The target is a cation transporter from Salicibibacter, possibly a single domain of it: MKKIVFEIHPLTCVGCAKKIEDRFYEQSGILAINVYGQLGKILVRYDGSEINIEQLETILAELDYPIISKTTA

The starting antibody Fv, numbered sequentially along each chain, is: VH: EVQLVESGAEVKKPGASVKVSCKASGYTFTSYIITWVRQAPGQGLEWMGWILPRHGNTNYAQRLQGRVTMTTDTSTSTAYMELRSLRSDDTAVYYCARISFEKDPDLQFTIDPWGQGTLVTVSS VL: DIQMTQSPSSLSASVGDRVTITCRASQSIEDDLNWYQQKPGKAPKLLISAASTLQSGVPSRFSGSGSGTDFTLTISSLQPDDFATYYCQQDEGKSLTFGQGTKLEIK

Predicted structure:
């Protein structure tokens, strides 16, 4: 069960964190997600045999959230 | 209150199958992985596998691959574990449990809460 | 699969003793290790997550340490309620494997 943390710009809109969570949860490889909107951090636990990091990055790109940094933990 | 309630004890003969149910309540069933863990009398905990109800994807312990099937019914918030081709060494208490995760600082997976356990006895 | 080896398998101790239980992973699991307590006839109870994070309601005499492959659960001053079997469990891999357990008995 792999972990990754994405940094994005802090969220200021109502419901943006939930929209990100819902979009990630549409993918079968996503096991859990926490979006810390005020910190601009997204923690993802995922099944690396079903989804890879590039696909996770694509989800954020499609939602127009530029990734500042990423950390595998 | 988050609760997992399992079906009652079962007695089976070698070669039969068993299907244990686990009714979840007090949380969004599709948001959390359900795992199954068994414990033979006087023995340690043996992880059997997990299922993610959101999409139905599973991962089984290598020793049980081919003999175990885990399913869910999201309309009743119920998980099922079926073990086939039973042997006497499959005699155990079978637990369902939720994989929970902490928010700070990391998404740490923990097994909490647990069902009460279902005794399955396999005897000739 | 990642294998977890606990030591010792059983231990006799007296109330007030300091007890140390170790767990070794077959490969690095960083801090992705949990500790559980189990009493006879009951489901396991989560004590410690992420190697060292004490769960709510767990007495402060319990502590955990370690990272990588070597982990330790410590009970600083044993109480009567602490006689149980203890399990480590990893969640780094695809599997959720447990150590074989350490049975802590009253002397």
């Amino acid at each position: 069960m792999k972990k990754i943390v994405f940094e994005i710009h802090p969220l200021t809109c109502v419901g943006c964190a939930k929209k990100i969570e819902d979009r990630f949860y549409e993918q079968s490889g996503i096991l859990a997600i926490n979006v810390y909107g005020q910190l601009g951090k997204i923690l993802v636990r995922y099944d690396g045999s079903e989804i890879n990091i590039e696909q996770l990055e694509t989800i954020l790109a499609e939602l127009d959230y530029p990734i500042i940094s990423k950390t595998t933990a | 209150e988050v609760q997992l309630v399992e079906s009652g004890a079962e007695v089976k003969k070698p070669g039969a199958s068993v299907k244990v149910s686990c009714k979840a309540s007090g949380y969004t069933f599709t948001s959390y992985i359900i795992t199954w863990v068994r414990q033979a009398p006087g023995q340690g905990l043996e992880w059997m596998g997990w299922i993610l109800p959101r999409h139905g994807n599973t991962n089984y312990a290598q020793r049980l691959q081919g003999r175990v099937t885990m399913t869910t019914d999201t309309s009743t918030s119920t998980a099922y574990m079926e073990l086939r081709s039973l042997r006497s060494d499959d005699t155990a208490v079978y637990y369902c449990a939720r994989i929970s995760f902490e928010k700070d600082p990391d998404l740490q997976f923990t097994i909490d809460p647990w069902g009460q356990g279902t005794l399955v006895t396999v005897s000739s | 699969d990642i294998q977890m080896t606990q030591s010792p398998s059983s231990l006799s101790a007296s109330v007030g003793d300091r007890v140390t239980i170790t767990c070794r992973a077959s490969q690095s699991i960083e801090d992705d290790l949990n500790w559980y307590q189990q009493k006879p006839g009951k489901a396991p109870k989560l004590l410690i997550s992420a190697a060292s994070t004490l769960q709510s309601g767990v007495p402060s005499r319990f502590s955990g340490s370690g990272s990588g492959t070597d982990f330790t659960l410590t009970i600083s001053s044993l109480q009567p309620d602490d006689f149980a079997t203890y399990y480590c469990q990893q969640d780094e891999g695809k599997s959720l494997t447990f150590g074989q357990g350490t049975k802590l008995e009253i002397k």

All structures and binding outcomes here are computed, and none has been measured.

## Trial 1: light 53 and 94

What happens with light T53R and K94N, when T53 has no steady contact and K94 only grazes target M1, D47 and S49?

Predicted affinity is higher, and this design becomes the reference, the best so far, on which later replacements are made. N94 hydrogen-bonds to target D47, while R53 makes no steady contact. The short amide may suit this loop, though neither replacement is tested alone.

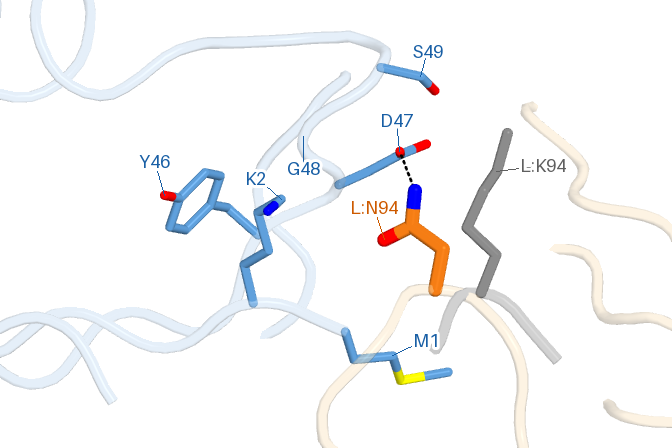
Light K94N near target M1, D47 and S49, with the old side chain gray, the new one orange and the target blue. These views use one predicted model apiece and draw its polar contacts as dashes; the discussion ignores those that don't recur across predictions.

## Trial 2: heavy 50 and 54

Heavy W50 packs against target M1, L31 and D47, while heavy R54 lies against target Y25 and hydrogen-bonds to the I30 backbone. How do W50Y and R54M fare?

The pair is strongly disfavored by the calculation, so the reference stands. No reliable pose emerges. A smaller ring may cover less surface, and methionine cannot donate arginine's hydrogen bond.

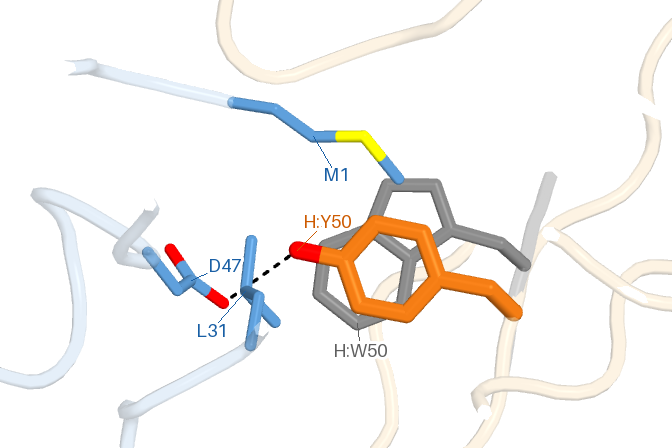
Heavy W50Y with target M1, L31 and D47.

## Trial 3: heavy 109, light 92

Heavy F109 rests on target M1, L31, A32 and R45, and light E92 pairs its backbone with M1. What follows from F109D and E92F?

The variant is a far poorer predicted binder and is dropped. Its placement is uncertain, but a carboxylate plausibly suits this largely nonpolar patch badly.

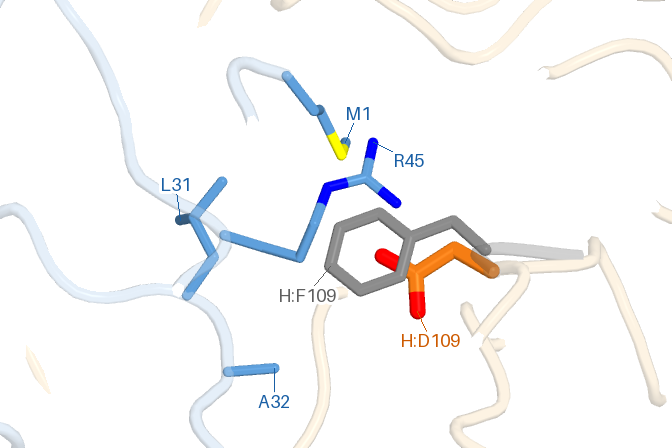
Heavy F109D, overlaid on the reference pose, with target M1, L31, A32 and R45.

## Trial 4: heavy 33 and 108, light 91

What about heavy I33M, heavy Q108A and light D91T? Heavy I33 touches target L31, Q108 brushes target K3 and R45, and D91 holds R45 by a salt bridge and a backbone hydrogen bond.

The result is expected to be a stronger binder and becomes the reference. M33 reaches target M1 as well as L31, while A108 and T91 make only glancing contact. Heavy D106 gains a backbone hydrogen bond with R45, and light D32 loses its salt bridge to K3. Wider nonpolar packing may outweigh the lost charge pairs.

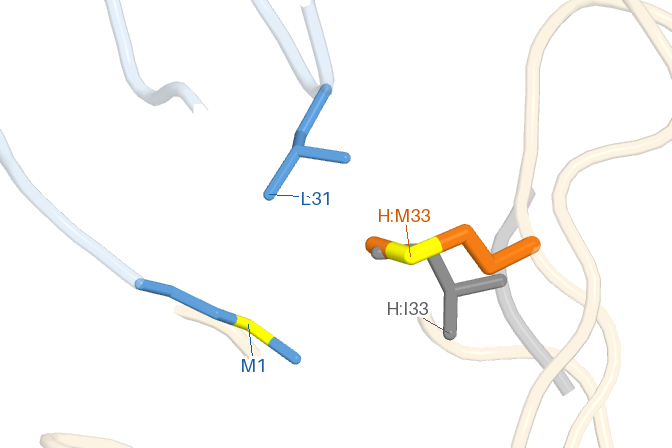
Heavy I33M with target M1 and L31.

## Trial 5: heavy 54, light 92

How do heavy R54K and light E92D compare, given that R54 engages target Y25 and I30, and E92 the M1 backbone?

Predicted affinity is much lower, and neither is kept. D92 retains the backbone bond, but K54 loses I30 and scarcely meets Y25, and light N94 lets go of target D47. Arginine's flat guanidinium probably offers more than charge alone.

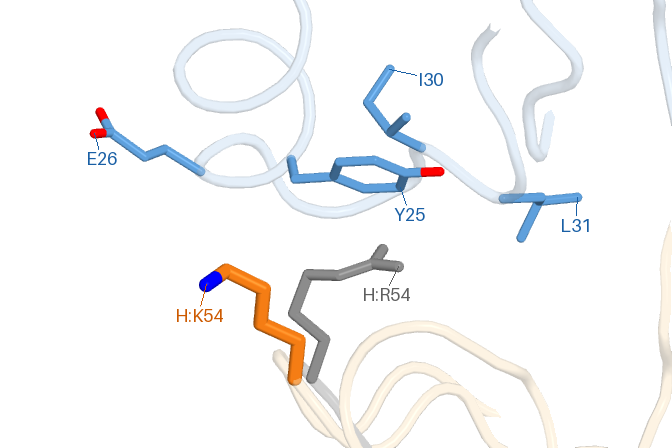
Heavy R54K with target Y25 and I30.

## Trial 6: heavy 106 and 107

Heavy D106 and L107 both make backbone hydrogen bonds with target R45, and L107 also covers target A32, I33, N34 and L43. What do D106E and L107F do?

They give a much poorer predicted binder and are discarded. F107 adds target V44, but E106 loses its bond and heavy P105 loses its backbone bond with target Y36. The larger side chains may shift the loop.

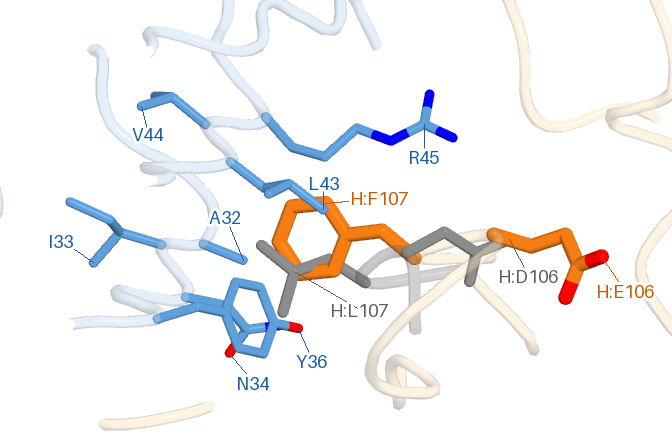
Heavy L107F and D106E with target A32, N34, Y36, L43 and R45.

## Trial 7: heavy 102, light 30 and 94

What comes of heavy E102D, light E30L and light N94D? E102 has no steady partner, E30 touches target A73, and N94 hydrogen-bonds to target D47 and the M1 backbone.

The calculation strongly disfavors the set, leaving the reference in place. Positions 102 and 30 keep their roles, and heavy D106 gains a salt bridge to target K3. D94, however, puts negative charge beside D47, so repulsion is a likely cause.

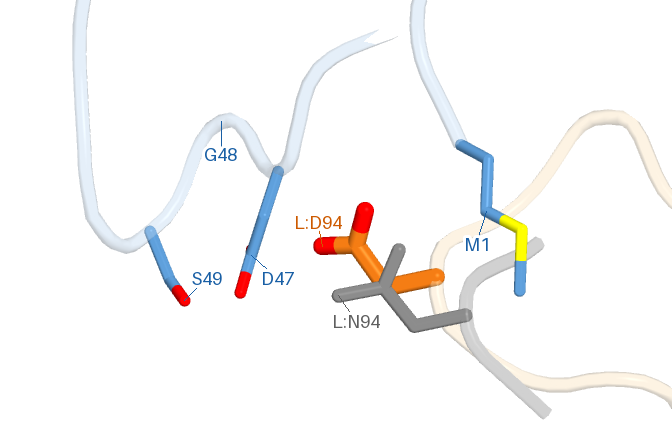
Light N94D with target M1 and D47.

## Trial 8: heavy 107, light 94

With heavy L107 lying along target A32 to N34 and L43 to R45, and light N94 bonded to target M1 and D47, how do L107M and N94I perform?

This variant is expected to be a weaker binder and is set aside. M107 packs broadly but loses the backbone bond with R45, I94 merely rests against D47, and heavy P105 releases target Y36. Packing apparently does not make up for these hydrogen bonds.

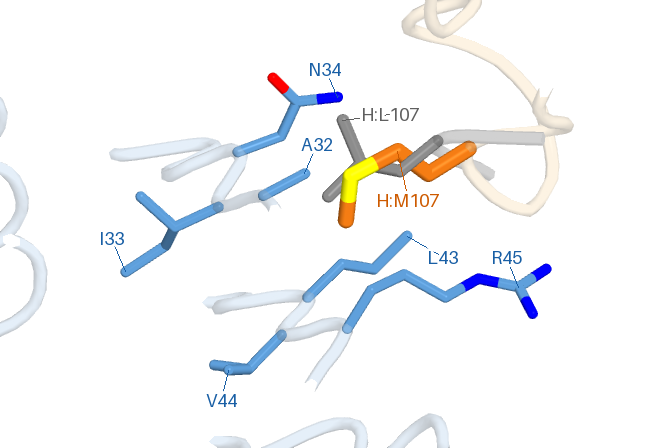
Heavy L107M with target A32, N34, L43 and R45.

## Trial 9: heavy 106, light 30

What if heavy D106Q joins light E30L, where D106 has a backbone bond with target R45 and E30 touches target A73?

Predicted affinity is lower, so the reference stays. Both contacts survive and Q106 adds a hydrogen bond to target K3, while heavy W50 slips off target M1. That slip, or removing acids from a surface facing K3 and R45, may be the cost.

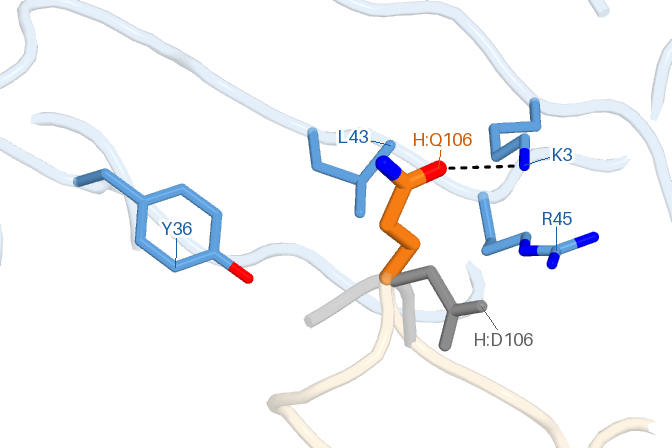
Heavy D106Q with target K3 and R45.

## Trial 10: heavy 103, light 30

Heavy K103 packs against target N34 and makes backbone bonds with N34 and Y36, while light E30 meets target A73. What is the effect of K103M and E30L?

The design is a poorer predicted binder and is not retained. The contacts are unchanged and do not explain the result.

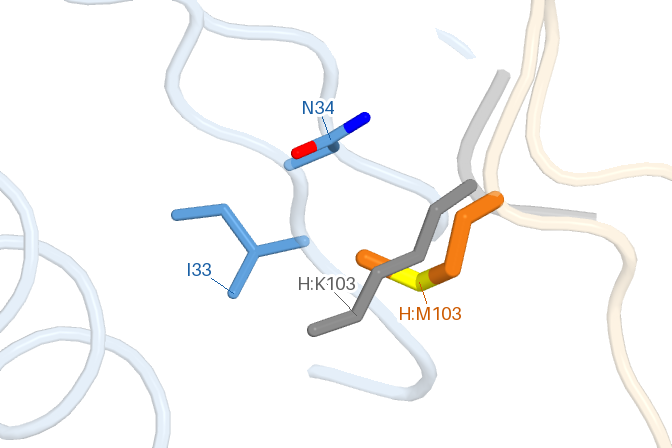
Heavy K103M with target I33 and N34.

## Trial 11: heavy 101, light 32

How do heavy F101M and light D32Y fare, when F101 sits on target A32 and D32 now forms a salt bridge with target R45?

A much weaker binder is expected, and the reference holds. M101 still touches A32, but Y32 trades the salt bridge for a hydrogen bond to target K3. Heavy P105 and D106 lose their backbone bonds, and heavy M33 leaves target M1. Losing either the ring or the charge could unsettle the interface.

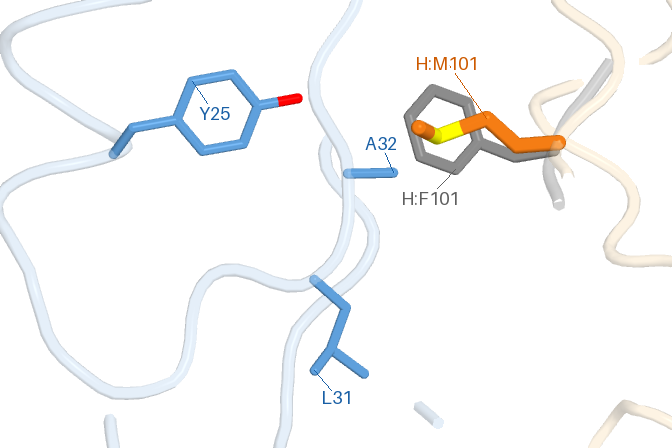
Heavy F101M with target Y25, L31 and A32.

## Trial 12: heavy 107, light 93

Heavy L107 spans the target strands carrying A32 and L43, and light G93 bonds backbone to backbone with target M1. What happens with L107V and G93S?

The pair is disfavored by the calculation and left behind. S93 keeps its bond, but V107 loses target A32, I33 and N34, probably because valine is too short. Heavy D106 swaps its R45 bond for a salt bridge to target K3.

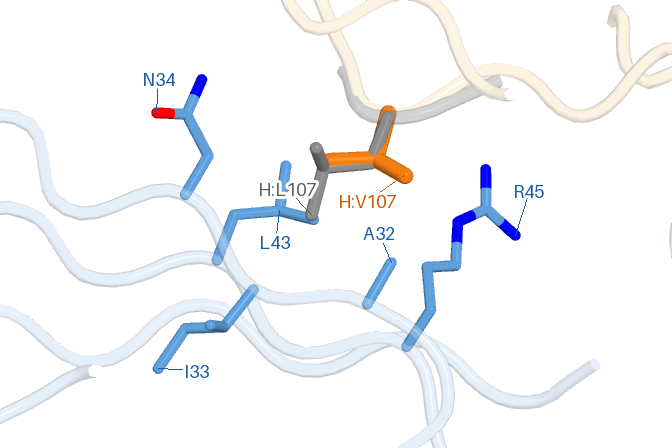
Heavy L107V with target A32, I33, N34, L43 and R45.

## Trial 13: heavy 57 and 106, light 93

What about heavy N57D, heavy D106N and light G93H? N57 skims target S28, D47 and E50, while D106 and G93 make backbone bonds with target R45 and M1, respectively.

Predicted affinity is lower, and the reference is unchanged. N106 keeps its bond, but D57 brings like charge near E50, H93 loses the M1 bond, and heavy P105 releases target Y36. Any of these could contribute.

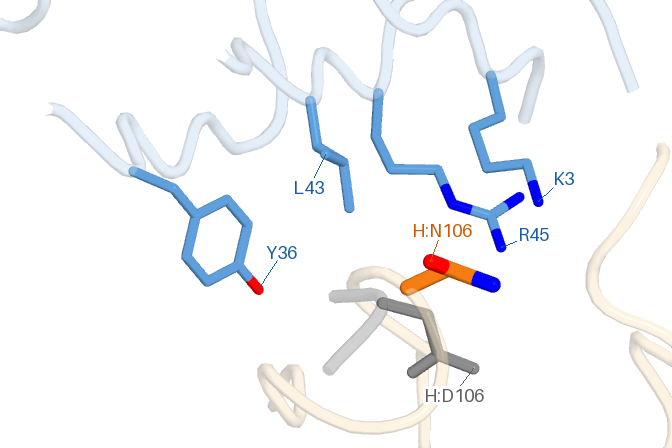
Heavy D106N with target K3, Y36 and R45.

## Trial 14: heavy 57, light 92

Heavy N57 lightly touches target S28, D47 and E50, and light E92 holds the target M1 backbone. How do N57L and E92Y compare?

They make a better predicted binder, which becomes the reference. L57 packs against D47 and E50, and Y92 preserves the backbone bond. Leucine may add contact without repelling the acids, although the tyrosine could also matter.

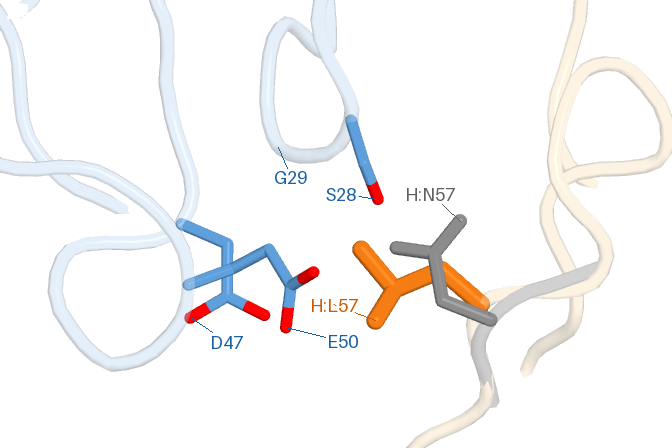
Heavy N57L with target S28, D47 and E50.

## Trial 15: heavy 57, light 94

What follows from heavy L57P and light N94D, with L57 against target D47 and E50, and N94 hydrogen-bonded to D47?

This design is expected to be a far weaker binder and is dropped. P57 keeps only E50. D94 bonds to the target M1 backbone but again sets like charge beside D47, which probably adds to the cost of lost packing.

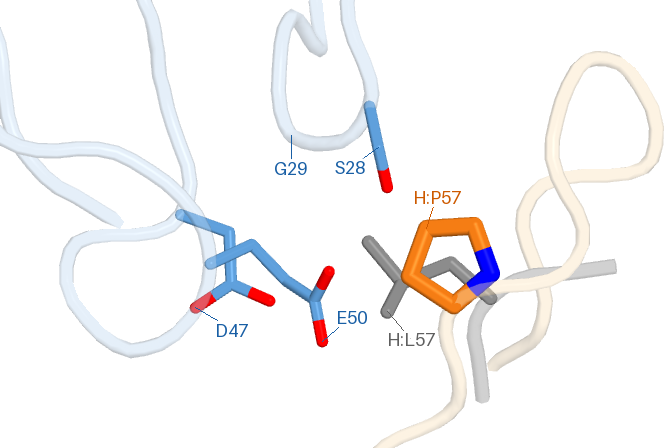
Heavy L57P with target D47 and E50.

## What the target wants

The best design comes from trial 14 and is a far better predicted binder than the start, with a confidently modelled interface. It carries heavy I33M, N57L and Q108A, and light T53R, D91T, E92Y and K94N: VH: EVQLVESGAEVKKPGASVKVSCKASGYTFTSYMITWVRQAPGQGLEWMGWILPRHGLTNYAQRLQGRVTMTTDTSTSTAYMELRSLRSDDTAVYYCARISFEKDPDLAFTIDPWGQGTLVTVSS VL: DIQMTQSPSSLSASVGDRVTITCRASQSIEDDLNWYQQKPGKAPKLLISAASRLQSGVPSRFSGSGSGTDFTLTISSLQPDDFATYYCQQTYGNSLTFGQGTKLEIK

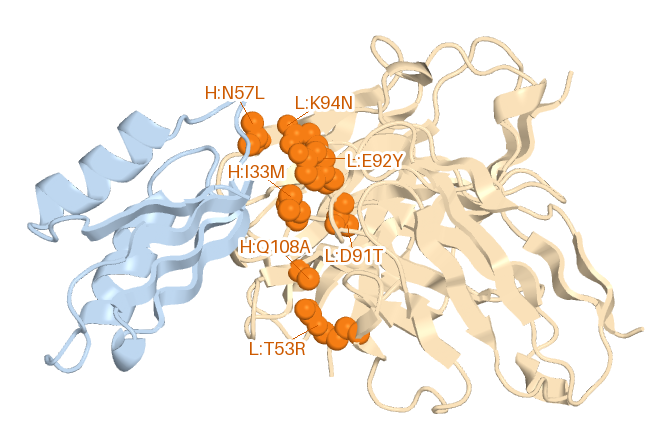
The final complex, target pale blue and binder pale orange, with side chains changed from the start as orange spheres.

Because replacements came in groups, individual preferences are inferences. The predictions favor nonpolar cover over target M1, L31 and A32, supplied by heavy M33, W50, F101 and F109 and light L96. They favor leucine at heavy 107 across the target strands, and arginine at heavy 54 against target Y25 and I30, with heavy H55 alongside.

Backbone hydrogen bonds tie heavy 103 and 105 to target Y36, heavy 106 and 107 to target R45, and light 92 and 93 to target M1. The favored designs keep aspartate at heavy 106 and light 32, near R45, and glycine at light 93. Beside target D47 and E50, the predictions prefer neutral side chains: leucine at heavy 57 and asparagine at light 94. They argue against acids at those two positions or at heavy 109, and against loosening the heavy-chain loop from target Y36 and R45.